# Mutating the binding loop of a minibinder against a bacterial ASCH domain-containing protein

The target, an ASCH domain-containing protein from bacteria: MKLPKLVKDFWEKFCLANPEVKKDEDYQVWNFGDSHKLADELYKLVLEGKKTATASLVWENEDDPTNAPILNGYSIVTDFDGNPKCVIKTTEIKIKPFNEVDELFAAKEGEGDLSLRYWKEAHLKYFTRKCQELGKQPSEMMLVVCEEFKLLYPKPK

The starting minibinder, 72 residues long: MSLAERATAVARAFLAERGYPSSRHPVAVLEKERQGGRPHFPILYDPDLLEPEVREALERHVRAFIEEALAQ

A model of the two together, with the target as the first chain:
């Protein structure tokens, strides 16, 4: 369930803390993952400074482009229930086949032992669920949107 | 085909004609609704795989196609 007033209030607090940002600037609102547990784990990694990247399928962004990444765009990241937790700014966007995602990107995602092996195992499971929802067949060549970002609010430690 | 799908095909053809086939240079055009209801069409690709002049030309070419299509 989306909580529009909480999100709007959070954006206003962010803008007060960051006066260089226009008050009417566009932003996106979304959560990581597809469950309460996953969403909580991943936004906390962002707050801890461990997670500076995220990945999604081109297919899911084609199906629902509402929150497709925009270079230099702002996002309010929420927990699974829509409670705002942080503001990030997208700094890089690339698309790559799944089998071409590399160790550097995997480490920036901040998950597990930071290895590419861990990343591929976790994301193959996650993307298989997304493919099932979309009526697509997972493959090593499926296109991944590789997004990098920086945490703006709360201020990084 | 949606406008985004048509624009994606245009982007792929543009790059292929210049020696950047889609098998090694993936590209996708999406359609997003912006605040205020006006569509925005981000172009997703890997900029590190293209010369700067080609990146700029790709973006101009795709934007021109979209603008013409929307004017019809």
């Amino acid at each position: 369930m989306k909580l529009p007033k909480l999100v709007k209030d959070f954006w206003e607090k962010f803008c007060l803390a960051n006066p260089e940002v226009k008050k009417d600037e566009d932003y996106q609102v979304w959560n990581f993952g597809d469950s309460h547990k996953l969403a909580d784990e991943l936004y906390k990694l962002v707050l801890e400074g461990k997670k500076t990247a995220t990945a999604s399928l081109v297919w899911e962004n084609e199906d629902d482009p509402t929150n497709a990444p925009i270079l230099n765009g702002y996002s309010i990241v929420t927990d699974f229930d829509g409670n705002p937790k942080c503001v990030i700014k997208t700094t890089e966007i690339k698309i790559k086949p799944f089998n071409e995602v590399d160790e550097l990107f995997a480490a920036k995602e901040g998950e597990g032992d930071l290895s590419l092996r861990y990343w591929k195992e976790a994301h193959l499971k996650y993307f298989t669920r997304k493919c099932q929802e979309l009526g697509k067949q997972p493959s090593e060549m499926m296109l991944v949107v590789c997004e990098e970002f920086k945490l703006l609010y709360p201020k990084p430690k | 085909m949606s406008l985004a799908e048509r624009a994606t095909a245009v982007a792929r053809a543009f790059l292929a004609e210049r020696g950047y086939p889609s098998s090694r240079h993936p590209v996708a055009v999406l359609e997003k609704e912006r605040q205020g209801g006006r569509p925005h069409f981000p172009i997703l690709y890997d900029p590190d795989l293209l010369e700067p002049e080609v990146r700029e030309a790709l973006e101009r070419h795709v934007r021109a196609f979209i603008e013409e299509a929307l004017a019809q």

The binder met the target through a long loop. Its P26 rested on I95 and L143 in the target's strands, beside target K94 and K96, which formed salt bridges with binder D48 and D46. Binder L30 lay against a target helix at N61 and E62. Binder K32 and H40 met the target loop running from P65 to I70, and binder R34 paired with target D26.

Every structure and outcome here was computed from a model of the interface, and none was measured. Each variant was built on the best design so far, called the reference, and compared with it.

## H40L

Binder H40, in the loop, lay against target I70. With leucine in its place, the binder was predicted to bind much more strongly, and H40L became the reference.

L40 itself only grazed I70, but binder P42 now settled against that residue. Binder K32 gained contact with target Q28, while losing its packing on target P65 and its hydrogen bonds to the P65 and A68 backbones. A nonpolar side chain may suit the surroundings of I70 better than histidine, though the benefit could also have come from the loop reseating.

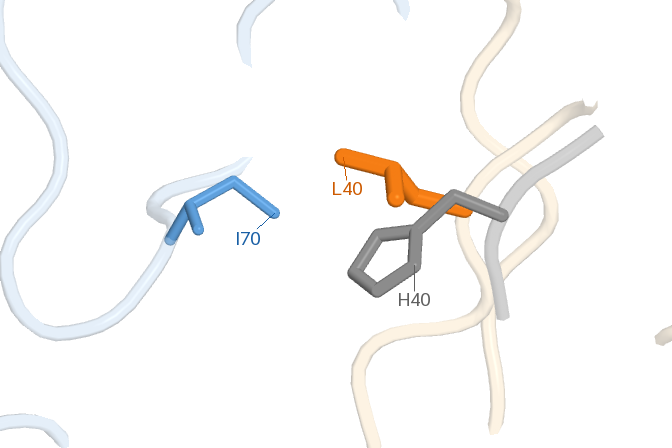
H40L beside target I70, with the old side chain in gray, the new one in orange and target residues in blue. The close-ups each come from a single predicted structure, whose polar contacts are dashed; a bond that most other predictions lack is treated as absent in the text.

## L30E/L40N

This variant made two loop leucines polar: binder L30, which lay on target N61 and E62, and L40, at the edge of target I70. The pair appeared highly detrimental to predicted binding.

The binder could no longer be placed reliably. Glutamate may have been repelled by target E62, and asparagine is a poor partner for isoleucine, but the two effects could not be separated.

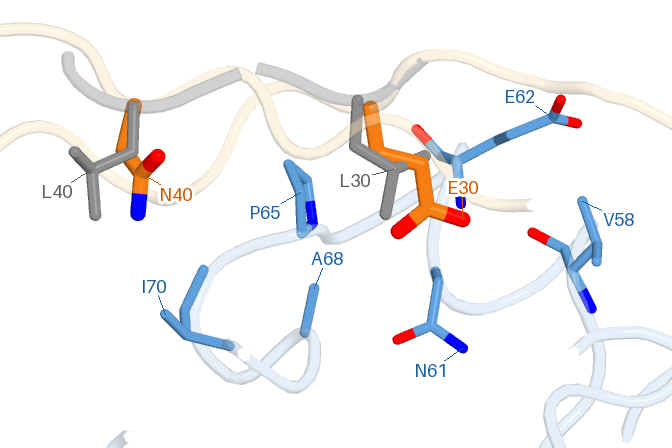
L30E/L40N overlaid on the reference pose, with target N61, E62 and I70.

## P47L

Next came P47L, at a loop proline that touched target K94. It hurt modelled binding badly.

No dependable bound arrangement emerged. Proline restricts the backbone, and this one sat between binder D46 and D48, so it may have kept both acids aimed at their lysine partners.

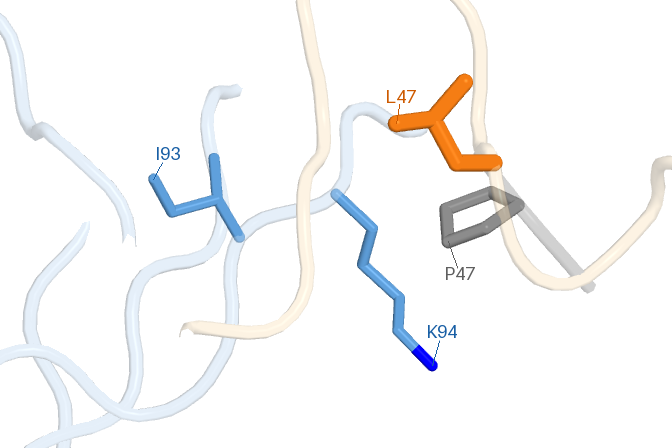
P47L overlaid on the reference pose, near target I93 and K94.

## P42Q

Binder P42 had rested on target I70 since H40L. With glutamine at this loop position, binding was expected to be far weaker.

The binder's placement became uncertain. The mutation probably cost both a compact nonpolar contact and some of the loop's stiffness.

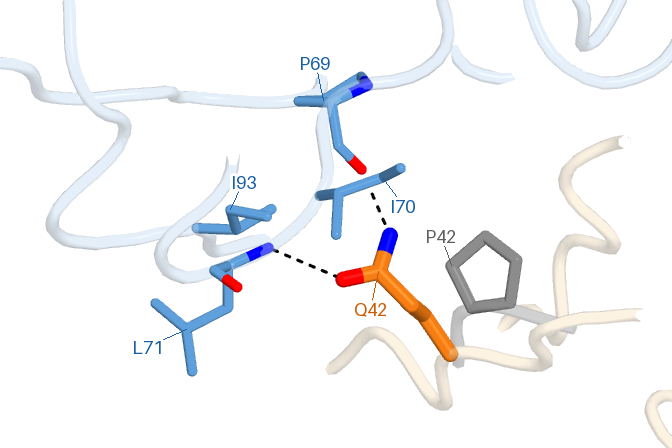
P42Q with target P69, I70, L71 and I93.

## P26A

Binder P26 sat in the loop against target I95 and L143. Trimming it to alanine appeared very damaging to computed binding.

There was no trustworthy complex to inspect. Alanine is also nonpolar, so the ring's extra surface or its hold on the backbone was probably what mattered.

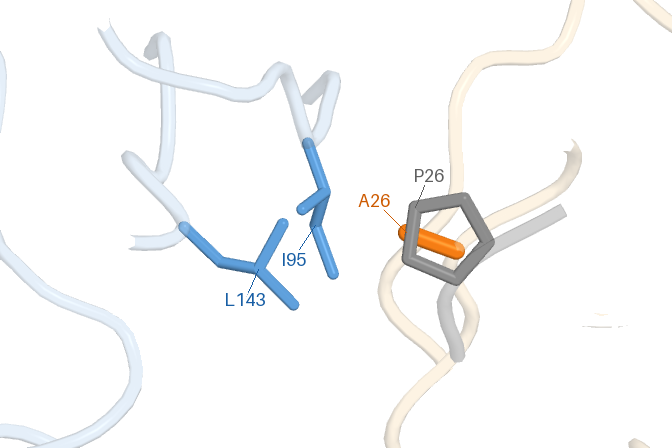
P26A with target I95 and L143.

## L30M/D46E

Two conservative loop mutations came together here. Binder L30 touched target N61 and E62, while binder D46 lay against target K94 and formed a salt bridge with K96. The combination hurt predicted binding severely.

Although hydrophobicity and charge were preserved, the model found no convincing fit. Both new side chains are longer and more flexible, but this variant alone could not show which was responsible.

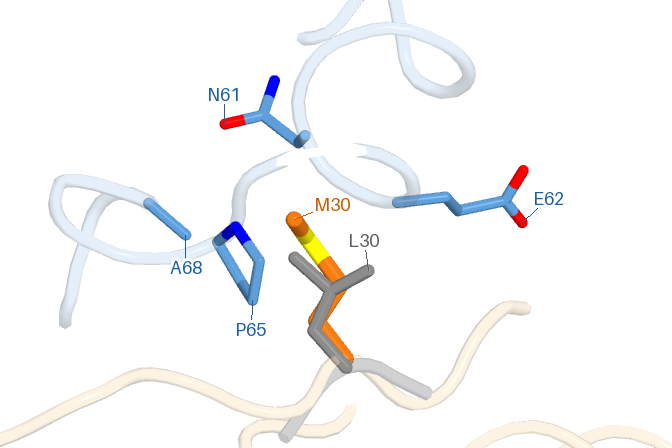
L30M overlaid on the reference pose, with target N61, E62, P65 and A68.

## K32A/L44E

In the binder loop, K32 touched target Q28 and I70 and hydrogen-bonded to the T66 backbone, while L44 lay on target I95. Edited by K32A/L44E, the binder was predicted to bind much less strongly.

Its position on the target was unresolved. Alanine lacks lysine's reach and its hydrogen-bonding tip, and glutamate would put a charge against hydrophobic I95. Either could have caused the loss.

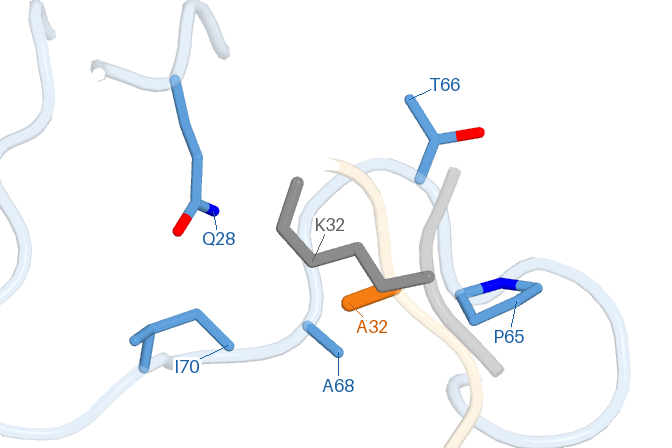
K32A overlaid on the reference pose, with target Q28, T66 and I70.

## P42E

Binder P42, the loop proline against target I70, was changed to glutamate this time. That appeared strongly detrimental to modelled binding.

Again no reliable complex formed. Since neutral glutamine had also fared badly, losing the proline for a long polar side chain was a likelier cause than the charge alone.

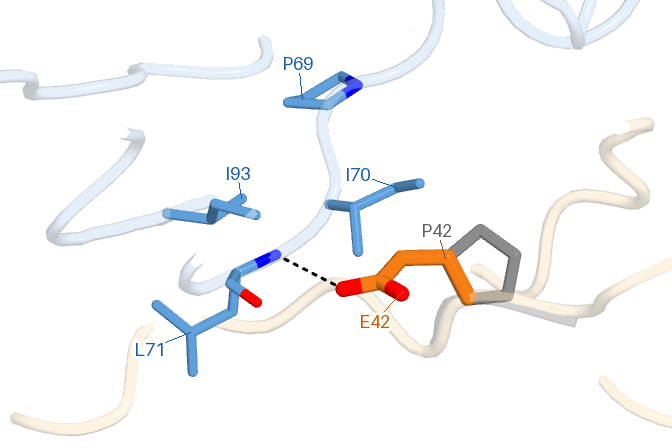
P42E with target P69, I70, L71 and I93.

## Y45K

Then there was Y45K, at a loop residue that shared a backbone-to-backbone hydrogen bond with target I95. It greatly hurt predicted binding.

The binder did not dock with any confidence. Lysine could in principle make the same backbone bond, so the ring may have been supporting the local loop shape. A positive charge near target K94 and K96 might have added to the cost.

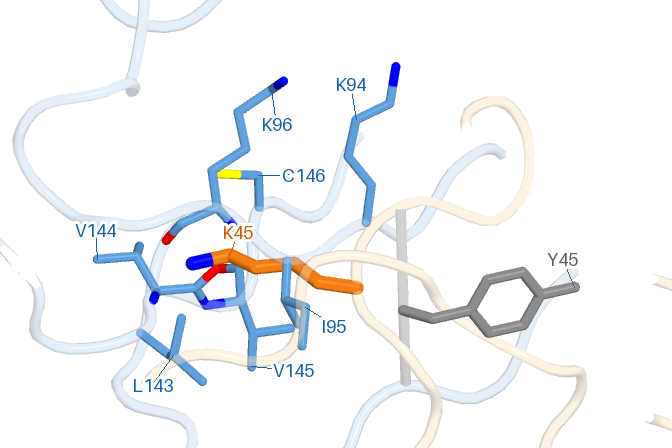
Y45K overlaid on the reference pose, with target K94, I95, K96 and V145.

## D46E

Here D46E was made alone, lengthening the loop acid that touched target K94 and paired with K96. The binder was expected to bind far more weakly.

No credible placement remained, suggesting that the site depended on aspartate's short reach as well as its charge. This mutation was enough to account for the L30M/D46E result, leaving the effect of L30M unknown.

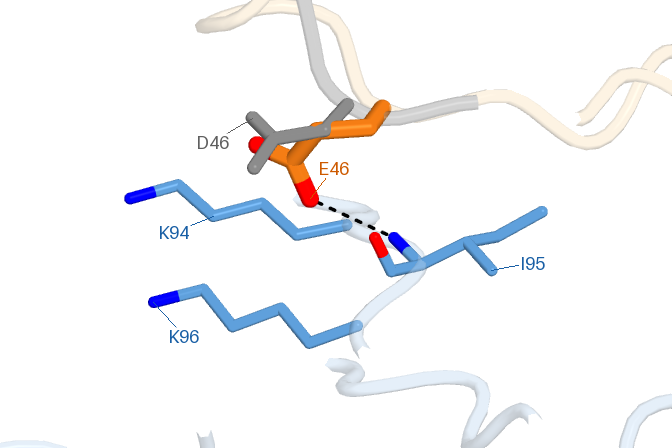
D46E with target K94, I95 and K96.

## D48E

Binder D48, further along the loop, formed a salt bridge with target K94. Extending it to glutamate appeared detrimental to computed binding.

E48 kept the salt bridge but came close to target E92. Repulsion between the two acids plausibly made the shorter aspartate the better fit.

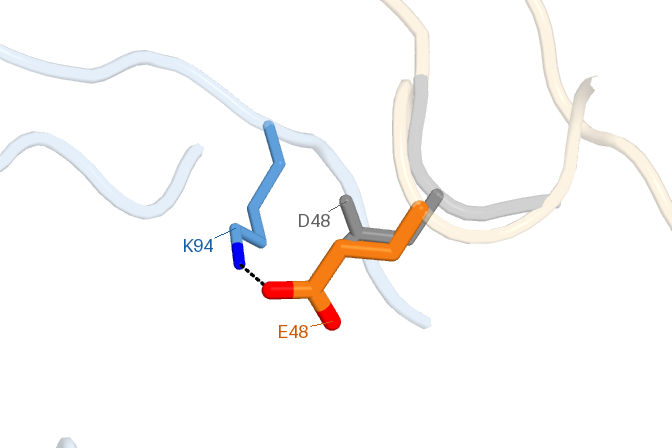
D48E with target K94.

## Y45T

Y45T returned to the loop tyrosine whose backbone bonded to that of target I95. It hurt modelled binding badly.

The bound position was again in doubt. Threonine is uncharged, so repulsion could not explain both mutations at this position. Loss of the large aromatic side chain was the more likely common cause.

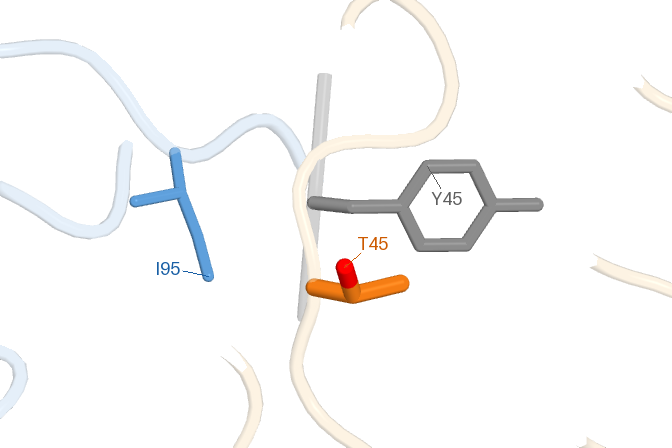
Y45T with target I95.

## Q35R/E68A

Neither binder Q35, in the loop, nor binder E68, in the second helix, had a steady target contact. With Q35R/E68A, the binder was predicted to bind more strongly, and both mutations joined H40L in the reference.

R35 hydrogen-bonded to the backbone of target Y27, while binder A68 made no lasting contact. A long, positive side chain seemed well suited to the neighboring acidic stretch of the target, D24 to D26. Still, neither mutation was tested alone, so the gain belonged to the pair.

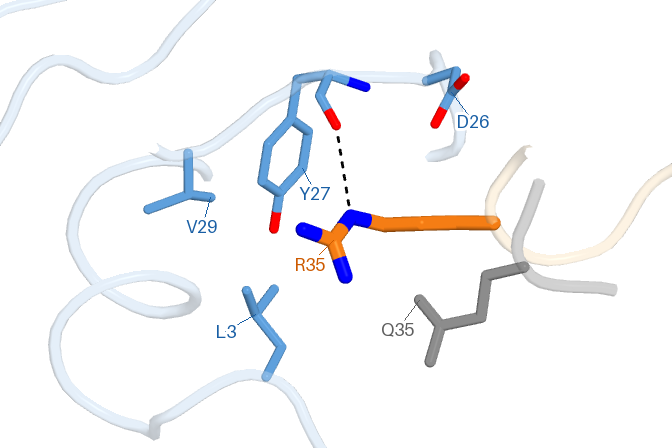
Q35R with target L3, D26, Y27 and V29.

## V27M/K32N

In the loop, binder V27 just brushed target I95. Binder K32 now lay against target Q28, P65 and I70, still bonded to the T66 backbone. V27M/K32N appeared very harmful to predicted binding.

The model could not settle on a complex. Methionine may have crowded the target strands, or asparagine may have fallen short of T66. Both variants that removed K32 did poorly, but each carried a second mutation.

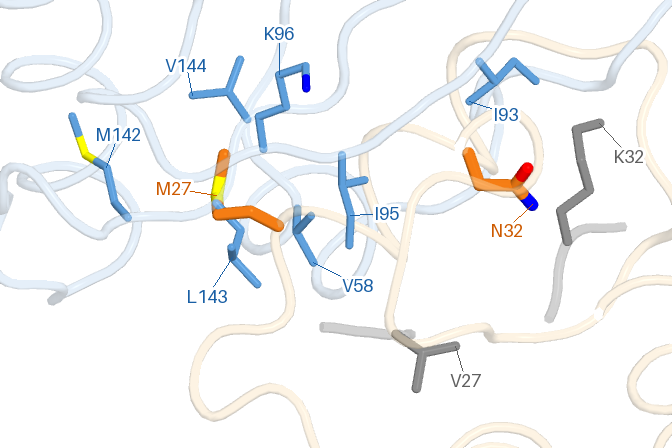
V27M/K32N overlaid on the reference pose, with target V58, I93, I95 and L143.

## E31M

Next was E31M, at a loop glutamate in only glancing contact with target P65. It hurt computed binding.

M31 touched P65 just as lightly, so the contacts did not explain the drop.

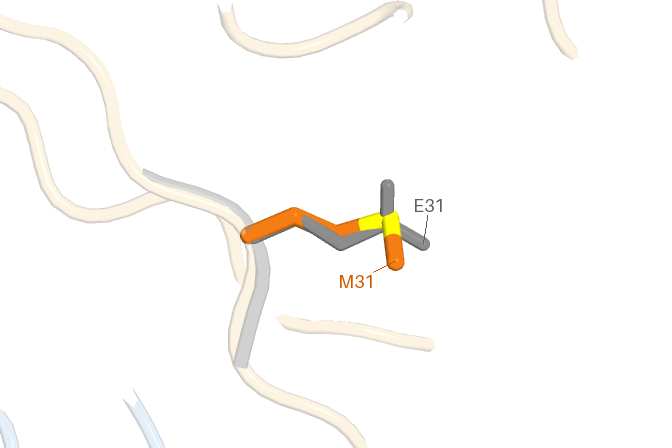
E31M, with no target residue near enough to be drawn.

## G36S

Binder G36 was a loop residue with no consistent target contact. With serine there, the binder was expected to bind more strongly, and G36S was carried into the reference.

S36 made no steady contact either, but binder L30 gained packing against target P69, and binder E33 against target T66. Serine allows fewer backbone conformations than glycine, so it may have steadied the loop in a shape that helped these other residues.

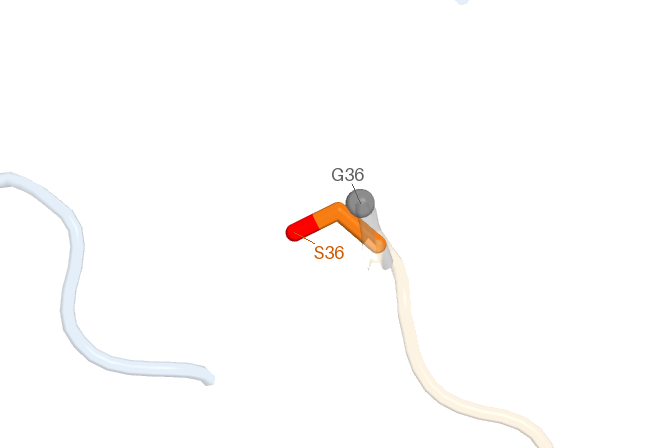
G36S, with no target residue close enough to show.

## E33I

Binder E33 lay against target P65 and T66, and its backbone hydrogen-bonded to that of P65. Isoleucine at this loop position appeared sharply detrimental to modelled binding.

No well-defined complex was found. Isoleucine branches right next to the backbone and may have disfavored the conformation needed for that hydrogen bond.

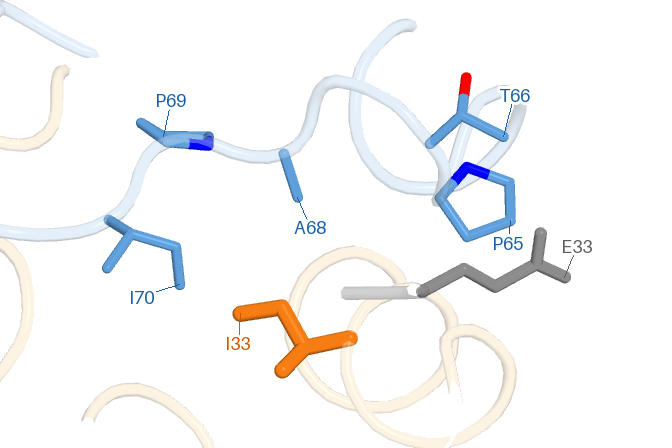
E33I overlaid on the reference pose, with target P65, T66 and I70.

## R34H

R34H altered a loop arginine that by now lay against target D26 without its original salt bridge. It hurt predicted binding.

H34 still touched D26, but contacts shifted around it. Binder K32 gained target P65 and lost Q28, binder R35 gained a hydrogen bond to the target K23 backbone, and binder L30 lost target A68 and P69. The shorter, mostly neutral histidine may have suited this acidic patch less well and let the loop slip.

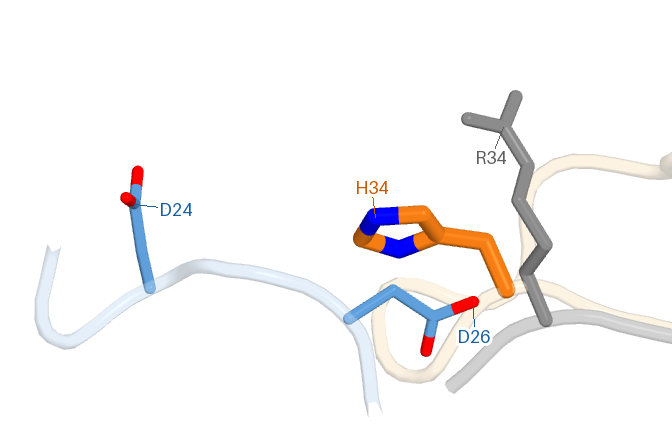
R34H with target D24 and D26.

## R35Y

In the reference, binder R35 formed a salt bridge with target D26, bonded to it through its own backbone, hydrogen-bonded to the target E25 backbone and lay against Y27. With tyrosine at this loop position, the binder was predicted to bind less strongly.

Y35 rested on target M1 and L3 instead, and binder E33 lost its contact with target T66. The new nonpolar packing apparently did not repay the loss of arginine's polar network.

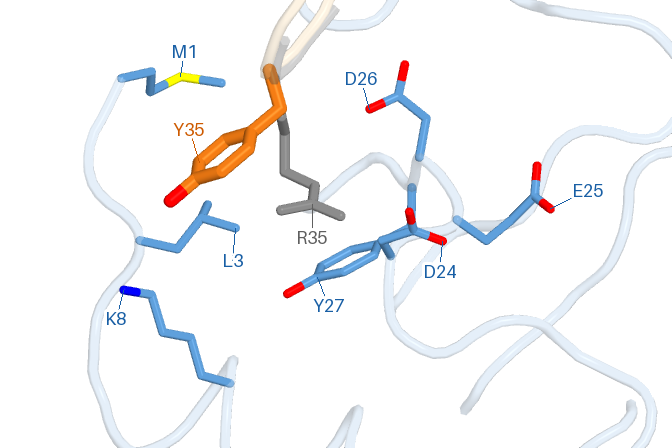
R35Y with target M1, L3, E25, D26 and Y27.

## The resulting design and what the target wants

The best design was H40L/Q35R/G36S/E68A, which had a confidently modelled interface and was predicted to bind far better than the start.

Its sequence: MSLAERATAVARAFLAERGYPSSRHPVAVLEKERRSGRPLFPILYDPDLLEPEVREALERHVRAFIEAALAQ

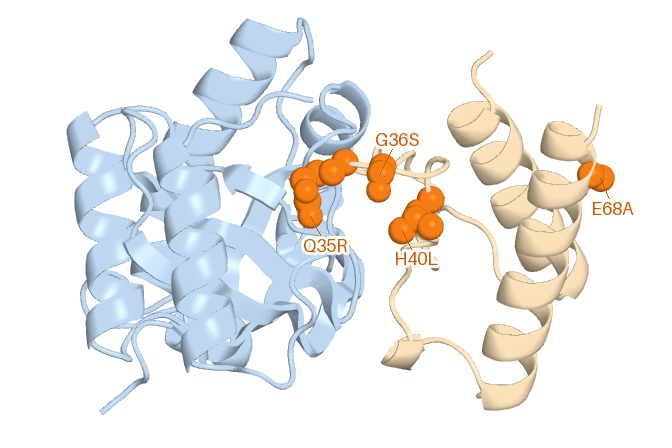
The whole final complex, with the target in pale blue, the binder in pale orange and the side chains that differ from the start as orange spheres.

The predictions favored a loop with nonpolar side chains on the target's hydrophobic patches. Binder P26 and L44 covered target I95, L143 and V145, while binder L40 and P42 covered target I70. Binder L30 spanned target N61, E62, A68 and P69, although it was never mutated alone.

They also favored complementary charges of suitable length. Short aspartates at binder 46 and 48 met target K96 and K94, and arginines at binder 34 and 35 faced the acidic region around target D26. Hydrogen bonds to the target backbone came from binder K32 to T66, E33 to P65 and Y45 to I95. Although the last two used the binder's backbone, the models still preferred glutamate at 33 and tyrosine at 45 to the replacements tried. With little or no direct contact, serine was favored at binder 36 and glutamate at 31.

By these predictions, the changes to avoid were replacing the binder prolines at 26, 42 and 47, lengthening either aspartate, putting isoleucine at 33, removing the aromatic ring at 45, and trading the arginines at 34 and 35 for aromatic residues.